Client: The target is a bacterial DUF2344 domain-containing protein: MGQVKYTYRFDFAKGGPSIYISHLDLLRLLGRAARRAELPVVLTEGFHPRMKIKLFRAVKLGVEADCETGEIVLKERRNENDIRKSWQKELPAGIVIQRLTFIP

The starting nanobody, numbered sequentially along its chain, is: QVQLVESGGGLVQAGGSLRLSCAASGFTVSDYPMYWYRQAPGKEREWVAAILLDSDKTEYADSVKGRFTISRDNAKNTVYLQMNSLKPEDTAVYYCYVIGLRRYWGQGTQVTVSA

Predicted starting complex, target first:
Amino acid sequence: MGQVKYTYRFDFAKGGPSIYISHLDLLRLLGRAARRAELPVVLTEGFHPRMKIKLFRAVKLGVEADCETGEIVLKERRNENDIRKSWQKELPAGIVIQRLTFIP
Amino acid sequence: QVQLVESGGGLVQAGGSLRLSCAASGFTVSDYPMYWYRQAPGKEREWVAAILLDSDKTEYADSVKGRFTISRDNAKNTVYLQMNSLKPEDTAVYYCYVIGLRRYWGQGTQVTVSA
Repeated sequence: MGQVKYTYRFDFAKGGPSIYISHLDLLRLLGRAARRAELPVVLTEGFHPRMKIKLFRAVKLGVEADCETGEIVLKERRNENDIRKSWQKELPAGIVIQRLTFIP
Repeated sequence: QVQLVESGGGLVQAGGSLRLSCAASGFTVSDYPMYWYRQAPGKEREWVAAILLDSDKTEYADSVKGRFTISRDNAKNTVYLQMNSLKPEDTAVYYCYVIGLRRYWGQGTQVTVSA
């Protein structure tokens, strides 16, 4: 039985001090930051649940990126700027959540 | 419209100090991480310092740790870079930087450190 899910599209940048973060490390870091921000992220199904955060394409090691896109799925509706700020507070320098938009 | 205006650069003797200012308009400096970068002649632009949404959270390039301090005055919507114990290797144009909906750079301010 599925629960109500709230999908948000986010735009993000990687650069500066974080230029050498790999794609897998970025996904891990985004999830850990979301947990520290106490965002109610939906978990994937299965034996090894993961937070429902995805990036639409892989970022390259050693390359600056901006206006890249991803999705995060929450269990509850939250104000977009509140999500962005709370998440951003837990991210290291060089990883920036540029914008976050609810997808009805 | 987002604008970043740096000031405070100049010529200084090695061992000296300068404070750079970055006056921001069109956004609130506490809502996004703020950065200093620099570019020396013939070199690629390099990251120097960052201040996160929490002003107590700062990060520095290894080359400037212990000598440079980034700070923010939210009432003035301004970010600072206090540069102490300056070396000739610190000679560069210093840029203030923010990324919001897109990338924004200031015009840069020249810092020249003489031996």

Consultant: Every structure and outcome here is computed, and none is confirmed by experiment.

Client: The first step is G100M, in the binder's CDR3, where Gly100 makes a backbone hydrogen bond to target Gln98. Is predicted binding worse or better?

Consultant: Better, so this becomes the incumbent. Met100 keeps that bond and adds no contact, while binder Tyr35 stops resting against target Gly94. The contacts don't explain the gain.

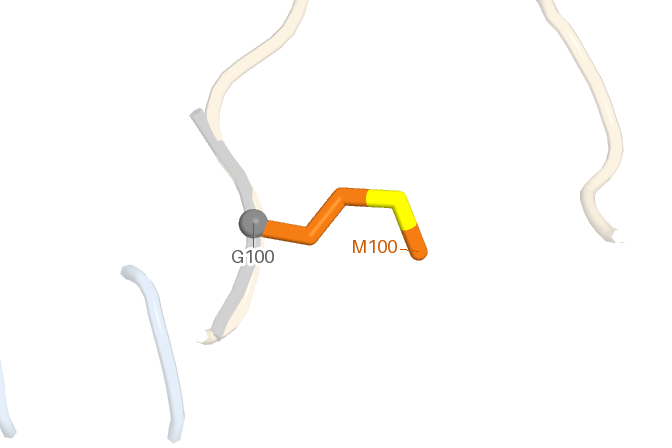
G100M has no target residue near enough to draw; close-ups show the old side chain in gray, the new in orange and target residues in blue. Only one of the repeated predictions is pictured each time, with dashes for its possible hydrogen bonds; the discussion ignores those that don't recur across predictions.

Client: Leu53 in CDR2 lies against the target's helical Lys85, Gln88 and Lys89. Does L53F represent a predicted improvement?

Consultant: No, a large regression, and the complex can't be modelled reliably. The rigid ring may fit the helix poorly, but that is a guess.

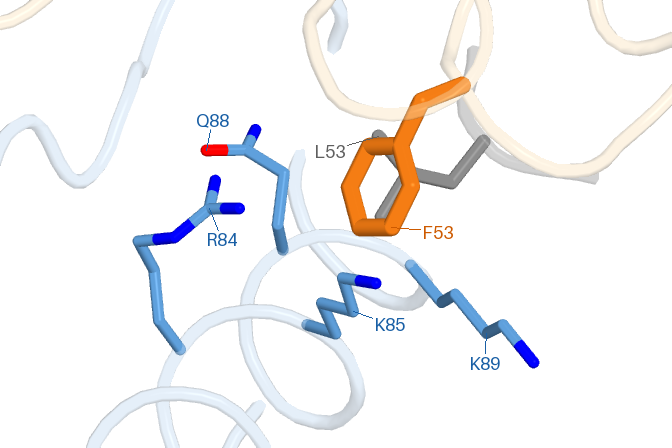
L53F is shown with target Arg84, Lys85, Gln88 and Lys89.

Client: Tyr32 in CDR1 leans on target Arg84. Up, down or flat: how does Y32W affect computed binding?

Consultant: Up, and the swap is kept. Trp32 still meets Arg84 and also reaches target Val96 and Gln98. Its broader ring probably lets it bridge helix and strand.

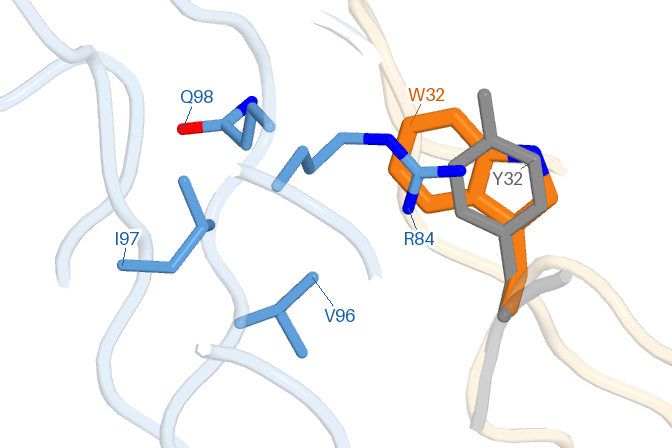
Y32W is shown with target Arg84, Val96, Ile97 and Gln98.

Client: With Trp32 now spanning target Arg84, Val96 and Gln98, is binding expected to be worse or better with W32F?

Consultant: Worse. Phe32 touches only Arg84, as tyrosine did. An aromatic ring alone seems insufficient without tryptophan's reach.

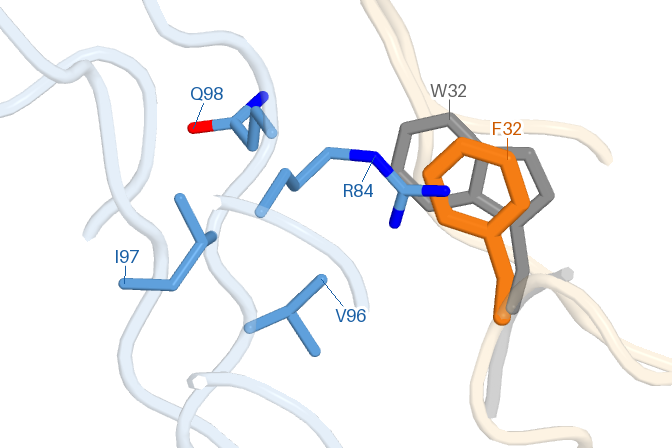
W32F appears beside target Arg84, Val96, Ile97 and Gln98.

Client: Ser55 in CDR2 has no lasting contact with the target. Does S55P improve predicted binding?

Consultant: No, it is neither better nor worse, so serine stays. Pro55 also makes no consistent contact, and the loop apparently tolerates its stiffer backbone.

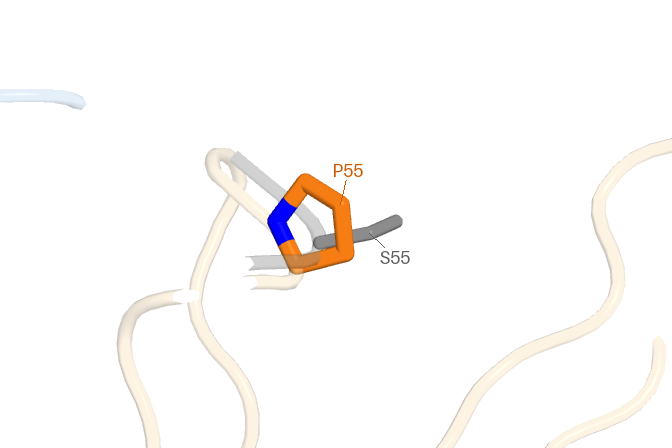
S55P is shown with no target residue close enough to draw.

Client: Lys57 in CDR2 hydrogen-bonds to the backbone of target Lys89 and forms a salt bridge with Glu90. Is the prediction up, down or flat for K57R?

Consultant: Flat, and lysine stays. Arg57 loses the salt bridge but bonds to the backbone of target Lys89 and Leu91. One polar interaction may be standing in for another.

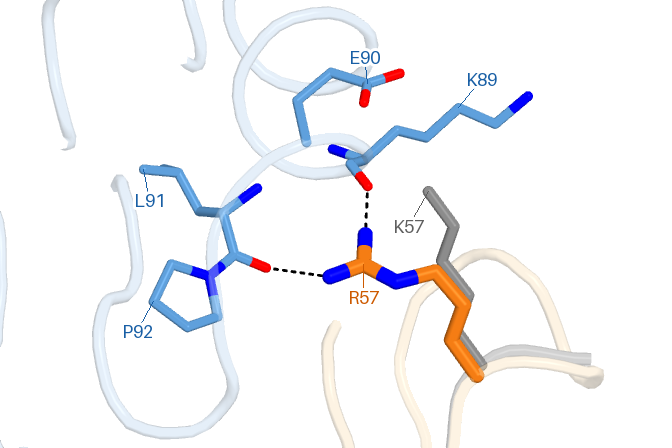
K57R is shown with target Lys89, Glu90, Leu91 and Pro92.

Client: Ile99 in CDR3 nestles against target Ala13, Asp66, Val96 and Gln98. Is modelled binding worse or better with I99R?

Consultant: Worse. The arginine keeps Ala13 and forms a salt bridge with Asp66, but lets go of Val96 and Gln98. Framework Trp47 also loses target Gly16. The charge pair probably can't repay the lost nonpolar fit.

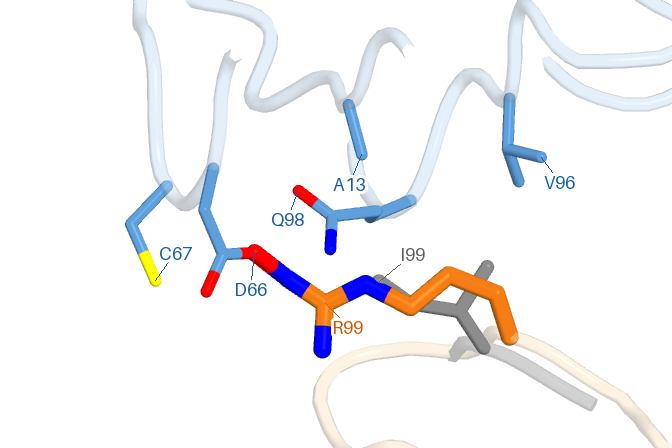
I99R appears among target Ala13, Asp66, Cys67, Val96 and Gln98.

Client: Asp31 in CDR1 has a backbone hydrogen bond to target Arg84 and lies against Lys85, forming a salt bridge. Is D31N an improvement in the predictions?

Consultant: No, binding is about the same, and aspartate stays. Asn31 keeps only the backbone bond, which suggests the Lys85 pairing contributes little.

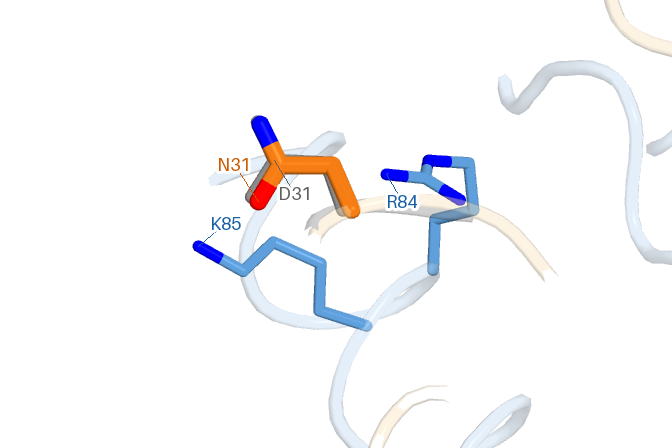
D31N is shown with target Arg84 and Lys85.

Client: Leu101 in CDR3 rests on target Arg99. Up, down or flat for predicted binding with L101Q?

Consultant: Flat, so leucine remains. Gln101 only grazes target Cys67, Gln98 and Arg99, and binder Lys57 loses its salt bridge to target Glu90. Neither that bridge nor leucine's packing looks essential.

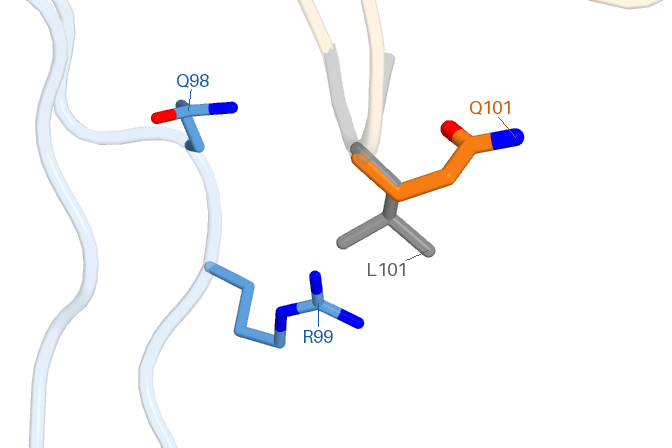
L101Q appears beside target Gln98 and Arg99.

Client: The incumbent's Lys57 holds the target's Lys89 backbone and Glu90 side chain. Is computed binding worse or better with K57I?

Consultant: Worse. Ile57 makes no lasting contact, and its side chain cannot donate a hydrogen bond. Since arginine is tolerated without the salt bridge, the backbone bond is likely the greater loss.

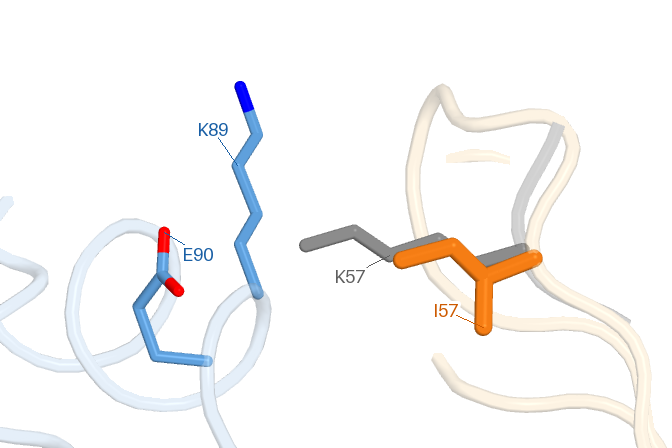
K57I is shown with target Lys89 and Glu90.

Client: Tyr35 in CDR1 hydrogen-bonds to the backbone of target Gly94. Does Y35H represent a predicted improvement?

Consultant: Yes, an improvement, and it joins the incumbent. His35 bonds instead to the backbone of target Ala93 and sits against that residue, which binder Pro33 now touches too. The smaller ring may let this target loop settle more snugly.

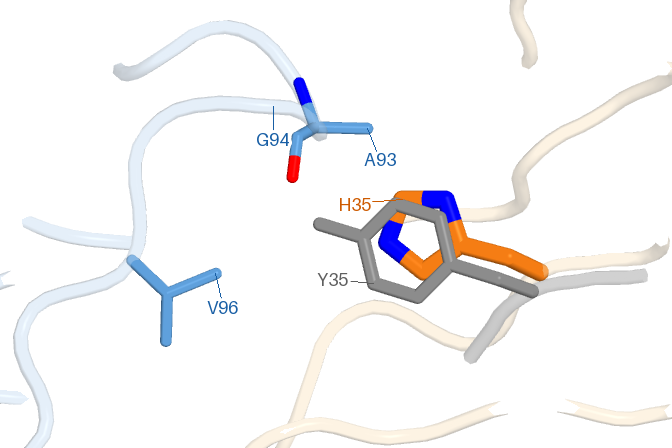
Y35H is shown with target Ala93, Gly94 and Val96.

Client: Trp32 still covers target Arg84, Val96 and Gln98. Does W32K send expected binding up, down or flat?

Consultant: Down, by a lot. The ring's contacts vanish, and Lys32 puts a positive charge near the positive Arg84. Repulsion probably compounds the lost packing.

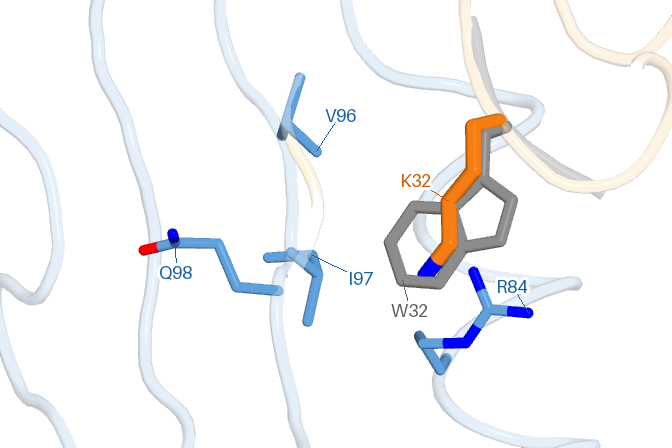
W32K appears beside target Arg84, Val96, Ile97 and Gln98.

Client: Starting from that same tryptophan and its contacts, is predicted binding worse or better with W32V?

Consultant: Worse. Val32 merely brushes target Arg84, and a new contact between binder Glu59 and target Pro92 doesn't make up the difference. Valine is nonpolar but seems too short to span the patch.

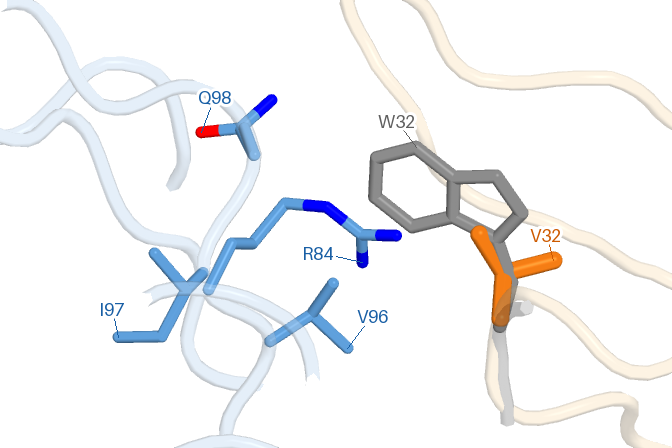
W32V is shown with target Arg84, Val96, Ile97 and Gln98.

Client: Arg103 in CDR3 forms salt bridges with target Glu64 and Asp66. Does R103D improve modelled binding?

Consultant: No, it is a large regression. The binder sits differently, with Asp103 only skimming target Pro17. A negative charge facing that acidic patch probably destabilizes the original arrangement.

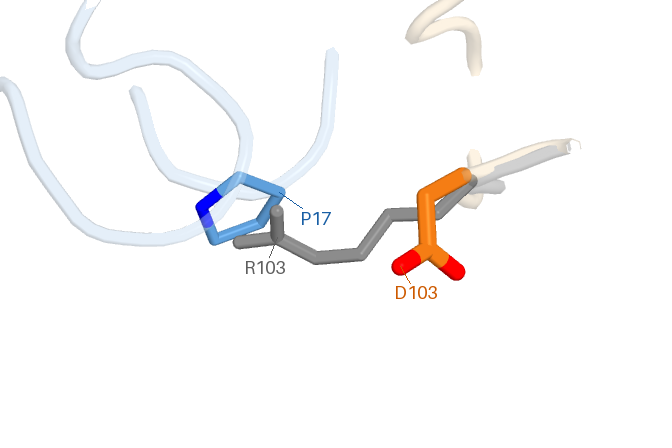
R103D is shown near target Pro17, with the earlier binder overlaid on the variant's pose.

Client: Again replacing the arginine paired with target Glu64 and Asp66, is the prediction for R103E up, down or flat?

Consultant: Down, though less steeply than with aspartate. The pose changes here too, and Glu103 rests against target Pro17. Both acids give up the salt bridges, so the charge is the likely problem.

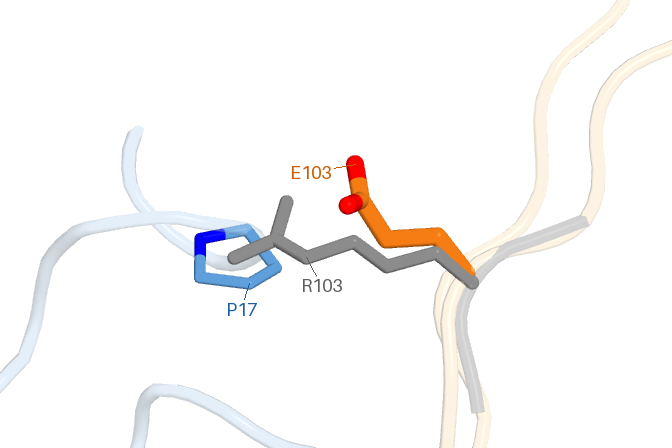
R103E is shown near target Pro17, with the earlier binder overlaid on the variant's pose.

Client: Lys57 still bonds to the target's Lys89 backbone and pairs with Glu90. Is binding expected to be worse or better with K57Y?

Consultant: Worse. Tyr57 finds no stable partner despite its hydroxyl. The position seems to need the flexible, positively charged donor that lysine and arginine provide.

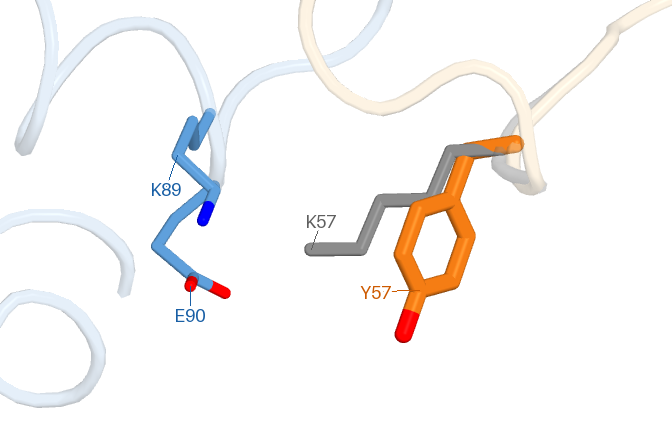
K57Y appears beside target Lys89 and Glu90.

Client: Leu53 still lies against target Lys85, Gln88 and Lys89. Now that the incumbent carries Trp32 and His35, is L53F a predicted improvement?

Consultant: No, again a large regression. This time Phe53 touches the same residues as leucine, but binder Lys57 loses both its bond to target Lys89 and its salt bridge to Glu90. The bulkier ring may hold CDR2 away from the helix.

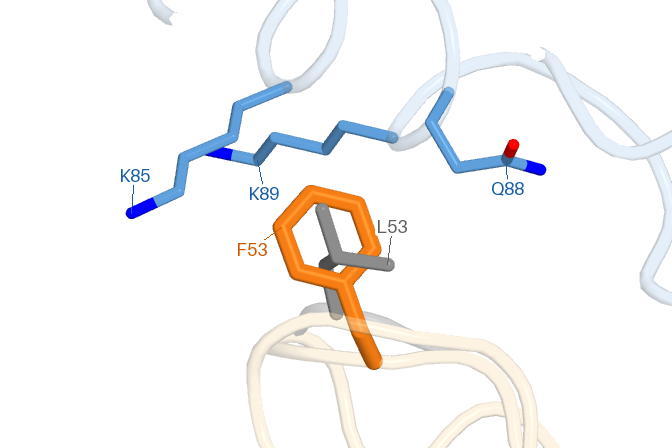
L53F is shown with target Lys85, Gln88 and Lys89.

Client: Leu52 in CDR2 touches target Ala93. Up, down or flat: how does L52Q affect computed binding?

Consultant: Flat, so leucine stays. Gln52 hydrogen-bonds to the backbone of target Gln88 and Leu91 and lies against Gln88 and Lys89. Those gains may only offset losing Ala93 and stripping water from the amide.

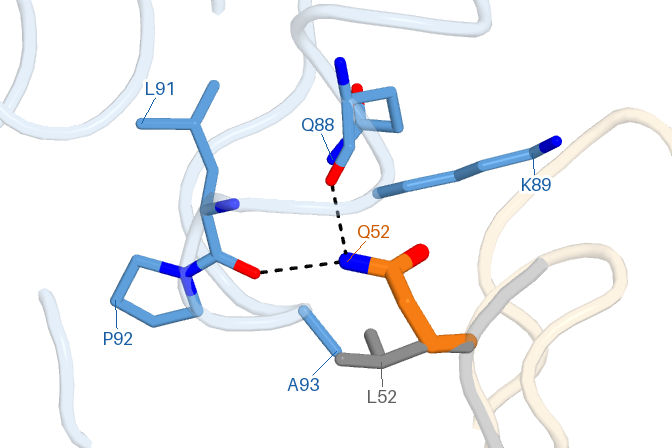
L52Q appears among target Gln88, Lys89, Leu91, Pro92 and Ala93.

Client: Leu101 now rests against target Gln98 and Arg99. Is predicted binding worse or better with L101I?

Consultant: Neither; it is essentially unchanged, and leucine is retained. Ile101 trades the packing for a backbone hydrogen bond to Gln98. As with glutamine, the particular side chain seems to matter little.

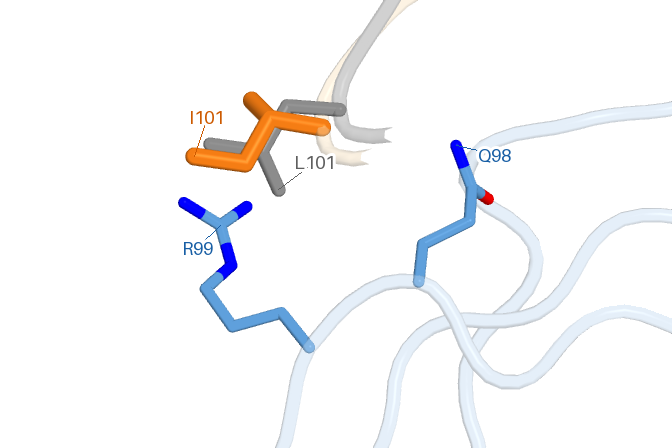
L101I is shown with target Gln98 and Arg99.

Client: Which design is best overall?

Consultant: The incumbent carrying G100M, Y32W and Y35H. It is predicted to bind far better than the start, with a confidently modelled interface. Its sequence is: QVQLVESGGGLVQAGGSLRLSCAASGFTVSDWPMHWYRQAPGKEREWVAAILLDSDKTEYADSVKGRFTISRDNAKNTVYLQMNSLKPEDTAVYYCYVIMLRRYWGQGTQVTVSA

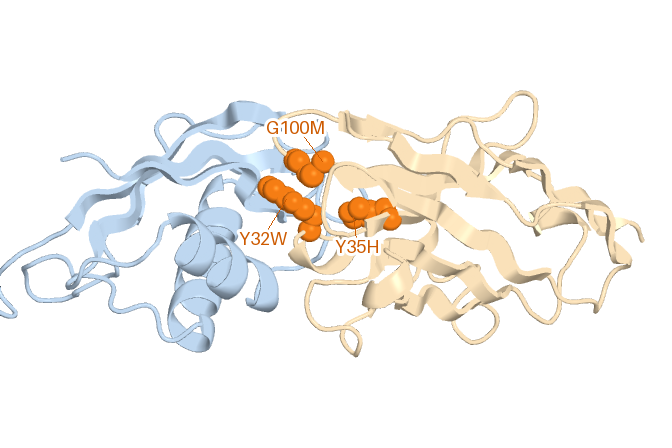
The whole final complex shows the target in pale blue, the binder in pale orange and the side chains changed from the start as orange spheres.

Client: What does this target want from a binder?

Consultant: The predictions favor a broad aromatic at binder position 32, with tryptophan linking target Arg84 to Val96 and Gln98. At 35 they prefer histidine, bonded to the target's Ala93 backbone, over tyrosine. They favor leucine at 53 against the helix, and nonpolar isoleucine at 99 against the strands. Methionine beats glycine at 100, for reasons the contacts leave open.

They also favor positive side chains in particular places: arginine at 103, facing target Glu64 and Asp66, and lysine or arginine at 57, reaching the target's Lys89 backbone. Binder positions 31, 52, 55 and 101 tolerate the swaps tried without gaining from them.

The predictions argue most strongly against phenylalanine at 53, lysine at 32 and aspartate at 103. They also disfavor smaller side chains at 32, isoleucine or tyrosine at 57, glutamate at 103, and giving up the packing at 99 for a salt bridge.